Target, a VOC domain-containing protein: MKILQTLSRLYVNDLTSALEFHEELLGSPAAMRFKIPQIGLELAQIENILLIAGSDEALKPFRSTQATFLVDSLDEFKAYLEEKGAEILRGPNKVPTGKNMTVKHPDGSIVEYVEHSNRPENKK

Starting design, a 93-residue minibinder: MESFKEFTKAFFKALMKFFNEKGFNFNSERDLAYLTMYNFLEEVIVLMEAKDEESKKKVKDIMLTFLDQMLDEFGEEDAKELLKLFEEFLKEQ

Structure prediction before any mutation:
Amino acid sequence: MKILQTLSRLYVNDLTSALEFHEELLGSPAAMRFKIPQIGLELAQIENILLIAGSDEALKPFRSTQATFLVDSLDEFKAYLEEKGAEILRGPNKVPTGKNMTVKHPDGSIVEYVEHSNRPENKK
Amino acid sequence: MESFKEFTKAFFKALMKFFNEKGFNFNSERDLAYLTMYNFLEEVIVLMEAKDEESKKKVKDIMLTFLDQMLDEFGEEDAKELLKLFEEFLKEQ
């Protein structure tokens, strides 16, 4: 049972200004940008930071999730987290890329756990 | 008559096969960024609960928007390969 990577989510109202600030702060350009105009969101990934930009209304369904943990085994993490008093808010969902779930930790923090079926550590 | 479920399944199968064939790894910042955006797209689709035709059309539009942006990032040969995979999986429906 291993956390392979941790990704932070930062929710902002304007991607352009947030990118300018974070690219200068980190000394690195965004690796990727995506727009989802149909729901009023724009995203950028800089190193392990996911910037998610939109109006407060557009952000509302996503804003509670503070981080994403990429993991080797979702089922093992689910069993461990439930034993420790965490609450599964959504999932596990079997999706084409693998499995994911959203968990509220006992301290109230909310994290998405993602298992990718295509990672070498997860291939069987 | 194309079902929404079949369209969605073909879309993600094509992306995952394409990533695997290109040898995407999680040590590259670019490959991590692509997979992160892909996971967020999956989250969007789950949260939209596309049950009616308007919602299904909106989800399809979002998926095609994602594809278009990925194709802009790839060279011509890679873009053609991804589109070919998508068409192949659609035919298997």

The site consisted mainly of target strands and their bordering loops. The binder's second helix lay across the strands, its first helix met target Pro96 and Thr97, and its third ran beside target Phe34 to Gln38. All structures and effects on binding described here were computed rather than measured. Each variant was built from, and compared with, the best design so far, called the incumbent.

With Phe26 to Val and Lys58 to Leu, the binder was predicted to bind about as tightly as before. Loop residue 26 lost its backbone hydrogen bond to target Gln5 and traded packing on target His116 for Leu70. Binder Leu58 still touched target Gln38 but no longer hydrogen-bonded to it.

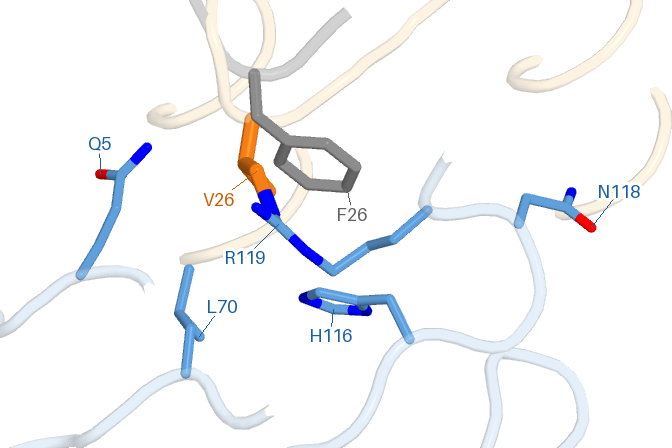
Phe26 to Val, with the old side chain gray, the new one orange, and target residues including Gln5, Leu70 and His116 blue. Each close-up shows one of several predicted models, with close polar atoms joined by dashes; the description keeps to bonds found in a majority of the models.

The variant with Phe40 to Glu and Lys58 to Glu was a far weaker predicted binder and could not be placed reliably. Phe40, on the second helix, had nestled among target Ile36, Leu41, Leu43, Ile52 and Phe62. Burying a carboxylate there was probably costly, although the second swap may have contributed.

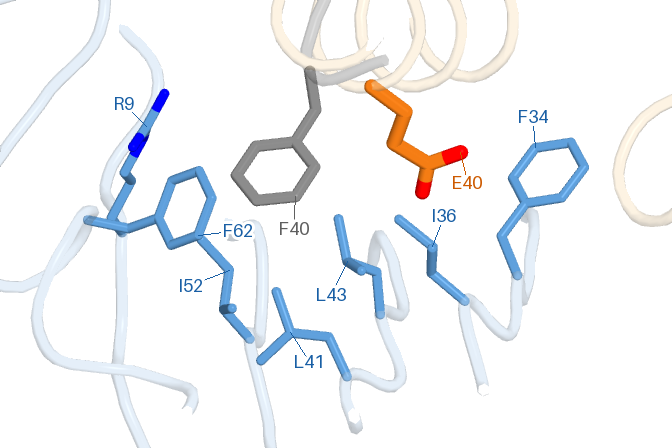
Phe40 to Glu, laid onto the incumbent's pose, among target Ile36, Leu41, Leu43, Ile52 and Phe62.

For Phe26 to Leu with Glu43 to Leu, the computed verdict was neutral. Binder Leu26 preserved the backbone bond to target Gln5. Binder Leu43 stayed against target Phe62 but gave up a salt bridge to Arg9, suggesting that the bridge was dispensable here.

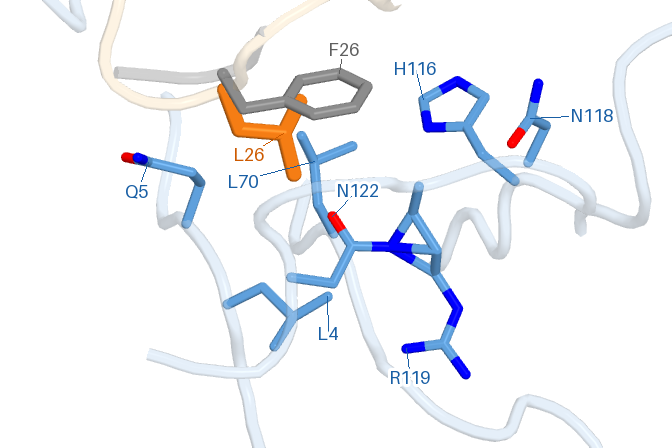
Phe26 to Leu beside target Leu4, Gln5 and His116.

With Phe26 to Glu and Glu73 to Gln, the binder was predicted to bind more tightly and became the incumbent. Glu26 kept the backbone bond to target Gln5 and added a hydrogen bond to His116. Gln73, on the third helix, bonded to the backbone of target Arg33, where glutamate had made no lasting contact. Either new bond could have helped.

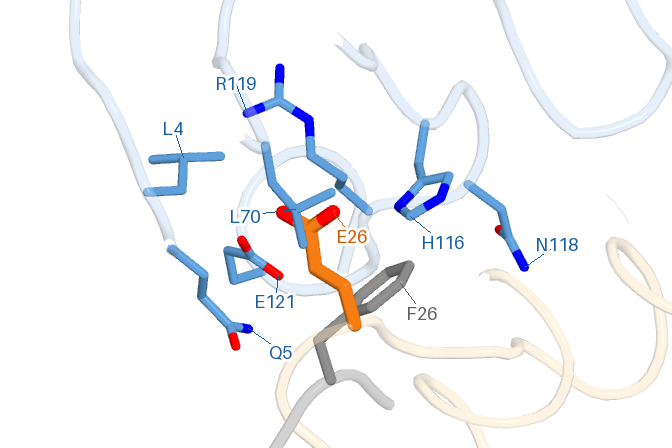
Phe26 to Glu beside target Gln5, Leu70 and His116.

The variant with Asn20 to Lys and Arg30 to Lys roughly matched the incumbent in predicted binding. Both original residues had only grazed the target. Lys20 gained a backbone hydrogen bond to target Asn118, while Lys30 found no consistent partner.

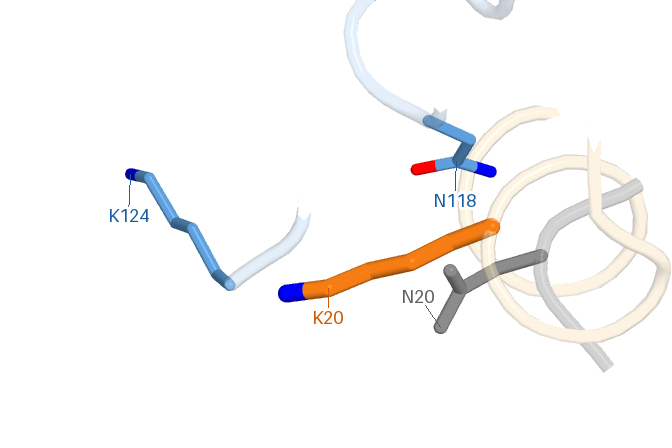
Asn20 to Lys near target Asn118 and Lys124.

For Asn39 to Gly with Glu43 to Gln, the computed verdict was a loss. Glycine removed hydrogen bonds to target Asn100 and Glu112 and may have loosened the second helix. Gln43 hydrogen-bonded to target Arg9 in place of salt bridges to Arg9 and Arg90.

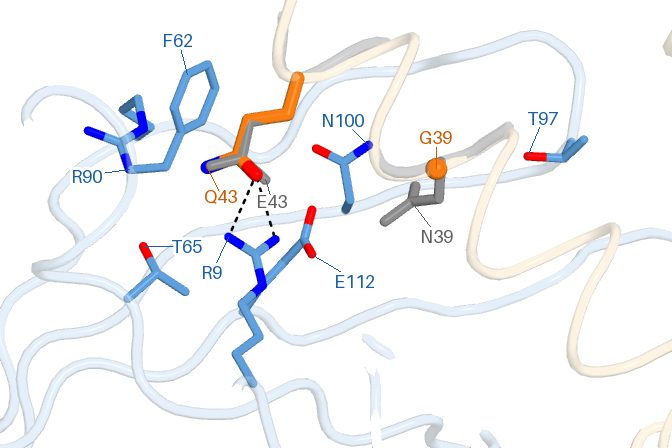
Glu43 to Gln and Asn39 to Gly near target Arg9, Arg90, Asn100 and Glu112.

With Asp68 to Lys and Met70 to Leu, the binder was expected to bind about as tightly as the incumbent. Neither third-helix position engaged the target steadily, before or after.

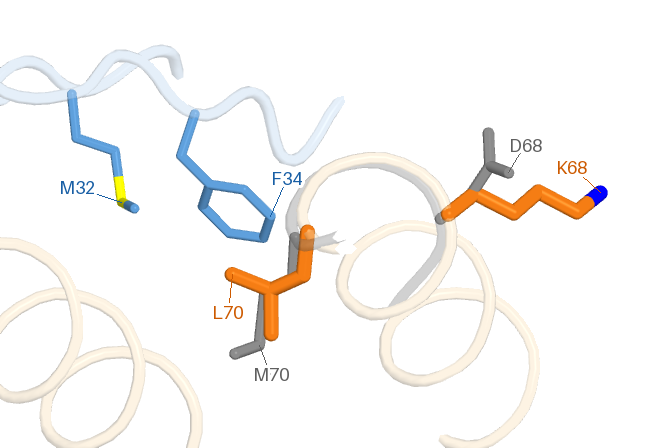
Met70 to Leu and Asp68 to Lys, with target Met32 and Phe34.

The variant with Met16 to Ala and Thr65 to Asp was essentially no different in modelled binding. Despite its size, Ala16 still reached target Pro96 and also touched Thr97. Asp65 took over threonine's hydrogen bond to target Gln38.

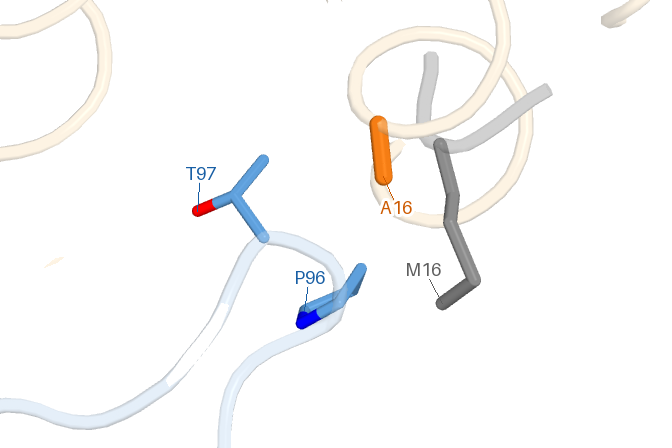
Met16 to Ala beside target Pro96 and Thr97.

For Phe12 to Trp with Ile62 to Val, the predicted verdict was neutral. The larger ring still rested on target Pro96, and the shorter Val62 still met target Ile36 and Gln38, so both swaps conserved their packing partners.

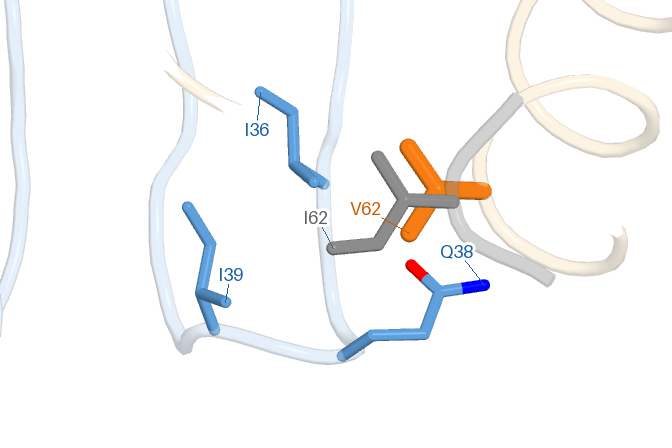
Ile62 to Val beside target Ile36, Gln38 and Ile39.

With Glu26 to Lys and Glu42 to Gln, the binder was predicted to bind less tightly. Lys26 lost its hold on target Gln5, Leu70 and His116, whereas Gln42 remained against target Val95 and gained a hydrogen bond to Thr97. The contacts pointed toward the charge reversal, though it was not tested alone.

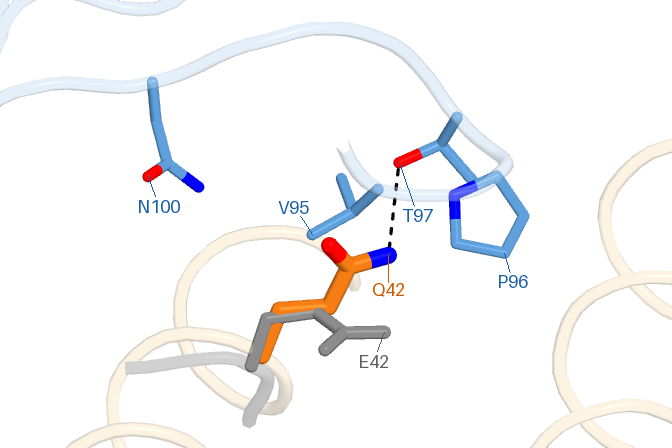
Glu42 to Gln beside target Val95, Pro96 and Thr97.

The variant with Glu26 to Ile and Leu32 to Glu was a much weaker predicted binder, with no dependable pose. Leu32 had packed against target Leu7. Since valine and leucine had been tolerated at binder position 26, placing a charge against that nonpolar strand residue was the likelier cause.

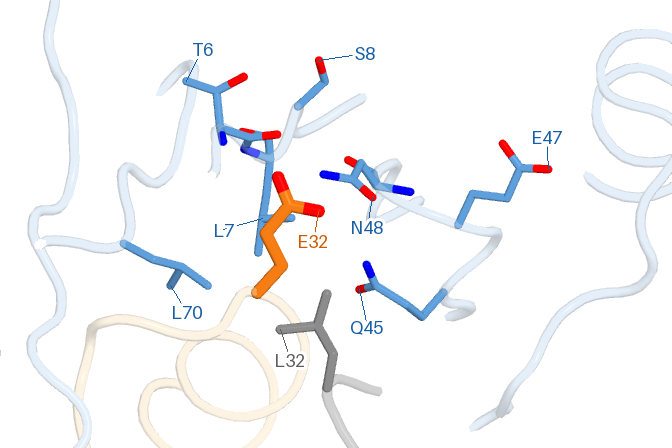
Leu32 to Glu, laid onto the incumbent's pose, near target Leu7, Gln45 and Glu47.

For Phe12 to Val with Glu43 to Tyr, the computed verdict was a large loss. Val12 no longer reached target Pro96. Tyr43 met target Phe62 and hydrogen-bonded to Arg90 but could form no salt bridges. The binder shifted, perhaps to accommodate the tyrosine, and its Glu26 lost the backbone bond to target Gln5.

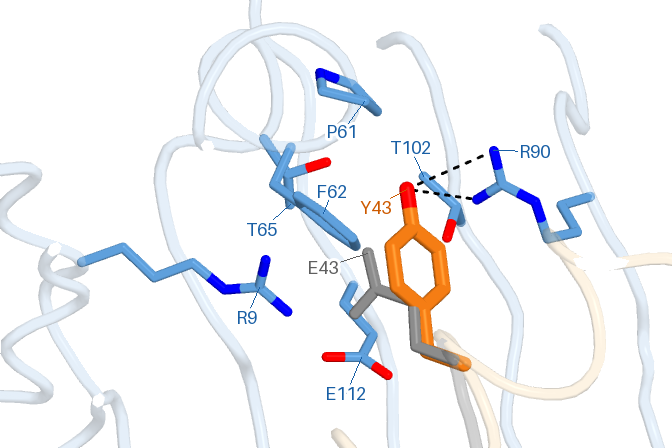
Glu43 to Tyr among target Arg9, Phe62 and Arg90.

With Tyr34 to Leu and Asn39 to Ile, the binder was predicted to bind about equally well. Leu34 kept the contact with target Met32. Ile39 exchanged hydrogen bonds to target Asn100 and Glu112 for packing against Val114, possibly an even trade.

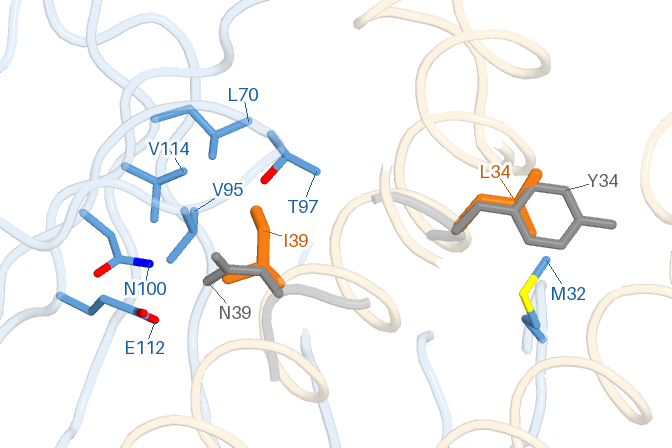
Asn39 to Ile and Tyr34 to Leu, with target Met32, Asn100, Glu112 and Val114.

The variant with Phe12 to Asn and Asn39 to Asp was a stronger predicted binder and became the incumbent. Asn12 still touched target Pro96, so that contact needed no ring. Residue 39 switched its hydrogen bonds from target Asn100 and Glu112 to Thr97 and His116, plausible donors for a carboxylate. Neither swap could be credited separately.

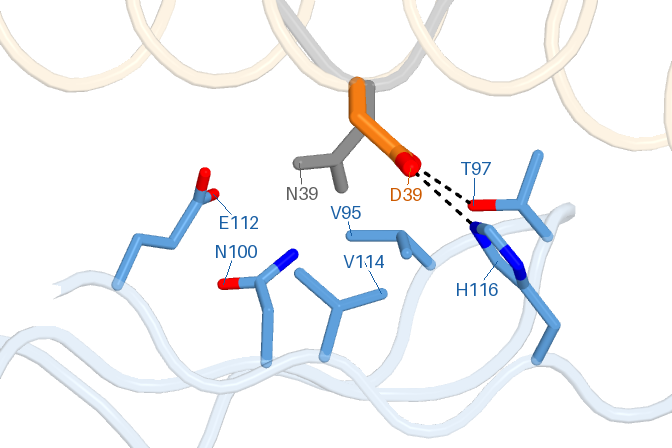
Asn39 to Asp among target Thr97, Asn100, Glu112 and His116.

For Ala33 to Tyr with Phe40 to Trp, the predicted verdict was a large loss. Tyr33 added a bond to the backbone of target Glu47, but Trp40 lost target Ile36 and Leu41. Binder Glu29, Leu32 and Thr36 also lost packing, suggesting that the added bulk kept the second helix from seating closely.

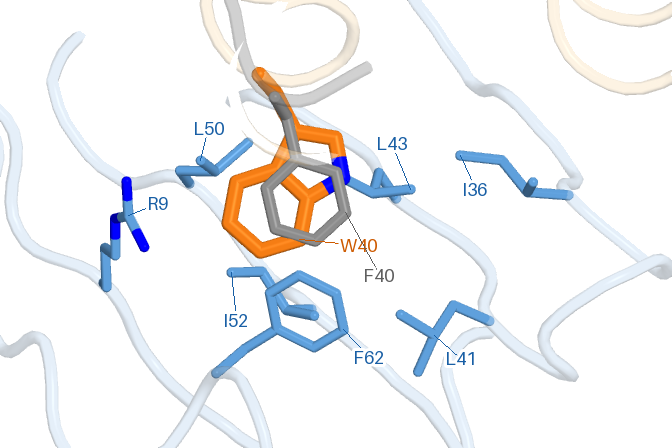
Phe40 to Trp among target Arg9, Ile36, Leu41, Leu43 and Phe62.

With Leu32 to Phe and Met70 to Leu, the binder was predicted to bind more tightly, and both swaps were kept. Phe32 retained target Leu7 and extended its packing to Gln5. Binder Leu70 made no stable target contact and had appeared in a neutral pair, so the broader ring was the likelier, though unproven, contributor.

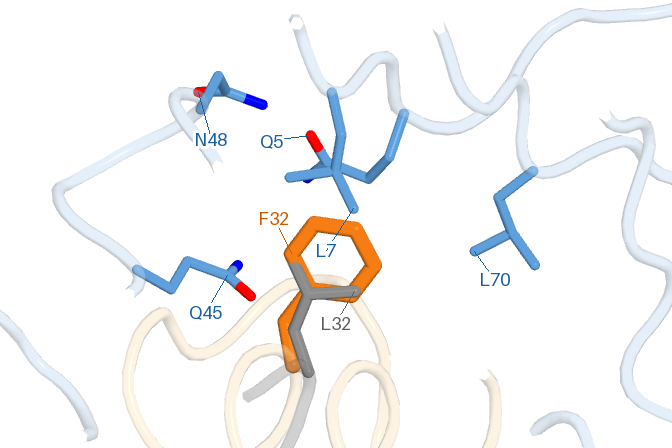
Leu32 to Phe beside target Gln5 and Leu7.

The variant with Leu47 to Ala and Glu88 to Lys was about level with the incumbent in computed binding. Ala47 kept target Phe62 but lost Arg90, while position 88, on the fourth helix, stayed out of the interface.

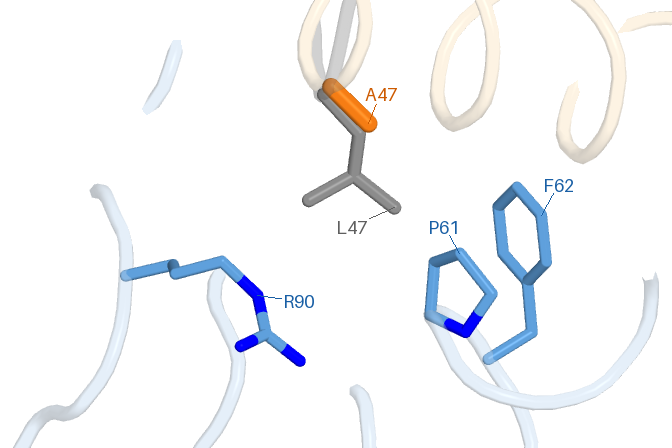
Leu47 to Ala near target Pro61, Phe62 and Arg90.

For Met16 to Ala with Glu29 to Pro, the computed verdict was a loss. Ala16 kept target Pro96 but lost Thr97. Pro29 only brushed target Ala31 and gave up both packing and a hydrogen bond with Glu47. Because Ala16 had been tolerated earlier, proline was the more probable cause.

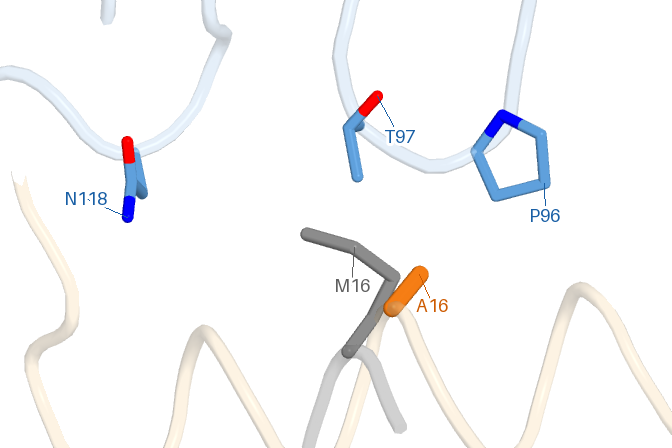
Met16 to Ala near target Pro96, Thr97 and Asn118.

The best design overall carried Phe12 to Asn, Phe26 to Glu, Leu32 to Phe, Asn39 to Asp, Met70 to Leu and Glu73 to Gln, and its predicted binding was far better than at the start.

Final sequence: MESFKEFTKAFNKALMKFFNEKGFNENSERDFAYLTMYDFLEEVIVLMEAKDEESKKKVKDIMLTFLDQLLDQFGEEDAKELLKLFEEFLKEQ

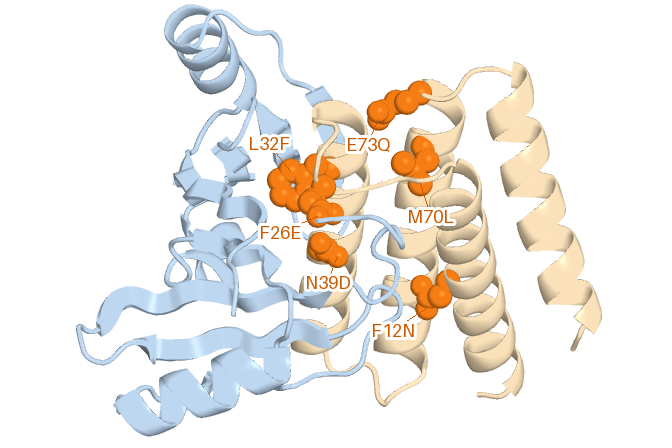
The final complex, with the target pale blue, the binder pale orange, and side chains that differ from the start as orange spheres.

The predictions favored a binder whose second helix sat closely on the target's strands: Phe40 in the hydrophobic pocket, Met37 against target Met32 and Phe34, Phe32 over target Gln5 and Leu7, and a small Ala33. Around that core they favored hydrogen-bonding residues, with binder Glu26 at target Gln5, Glu29 at target Glu47, Asp39 at target Thr97 and His116, and Gln73 at the backbone of target Arg33. Binder positions 34, 47 and 62 accepted smaller nonpolar side chains. As all swaps came in pairs, single-position preferences remained inferences. On that basis, the predictions argued against acidic residues at binder positions 32 and 40, extra bulk at 33, 40 and 43, lysine at 26, proline at 29 and glycine at 39.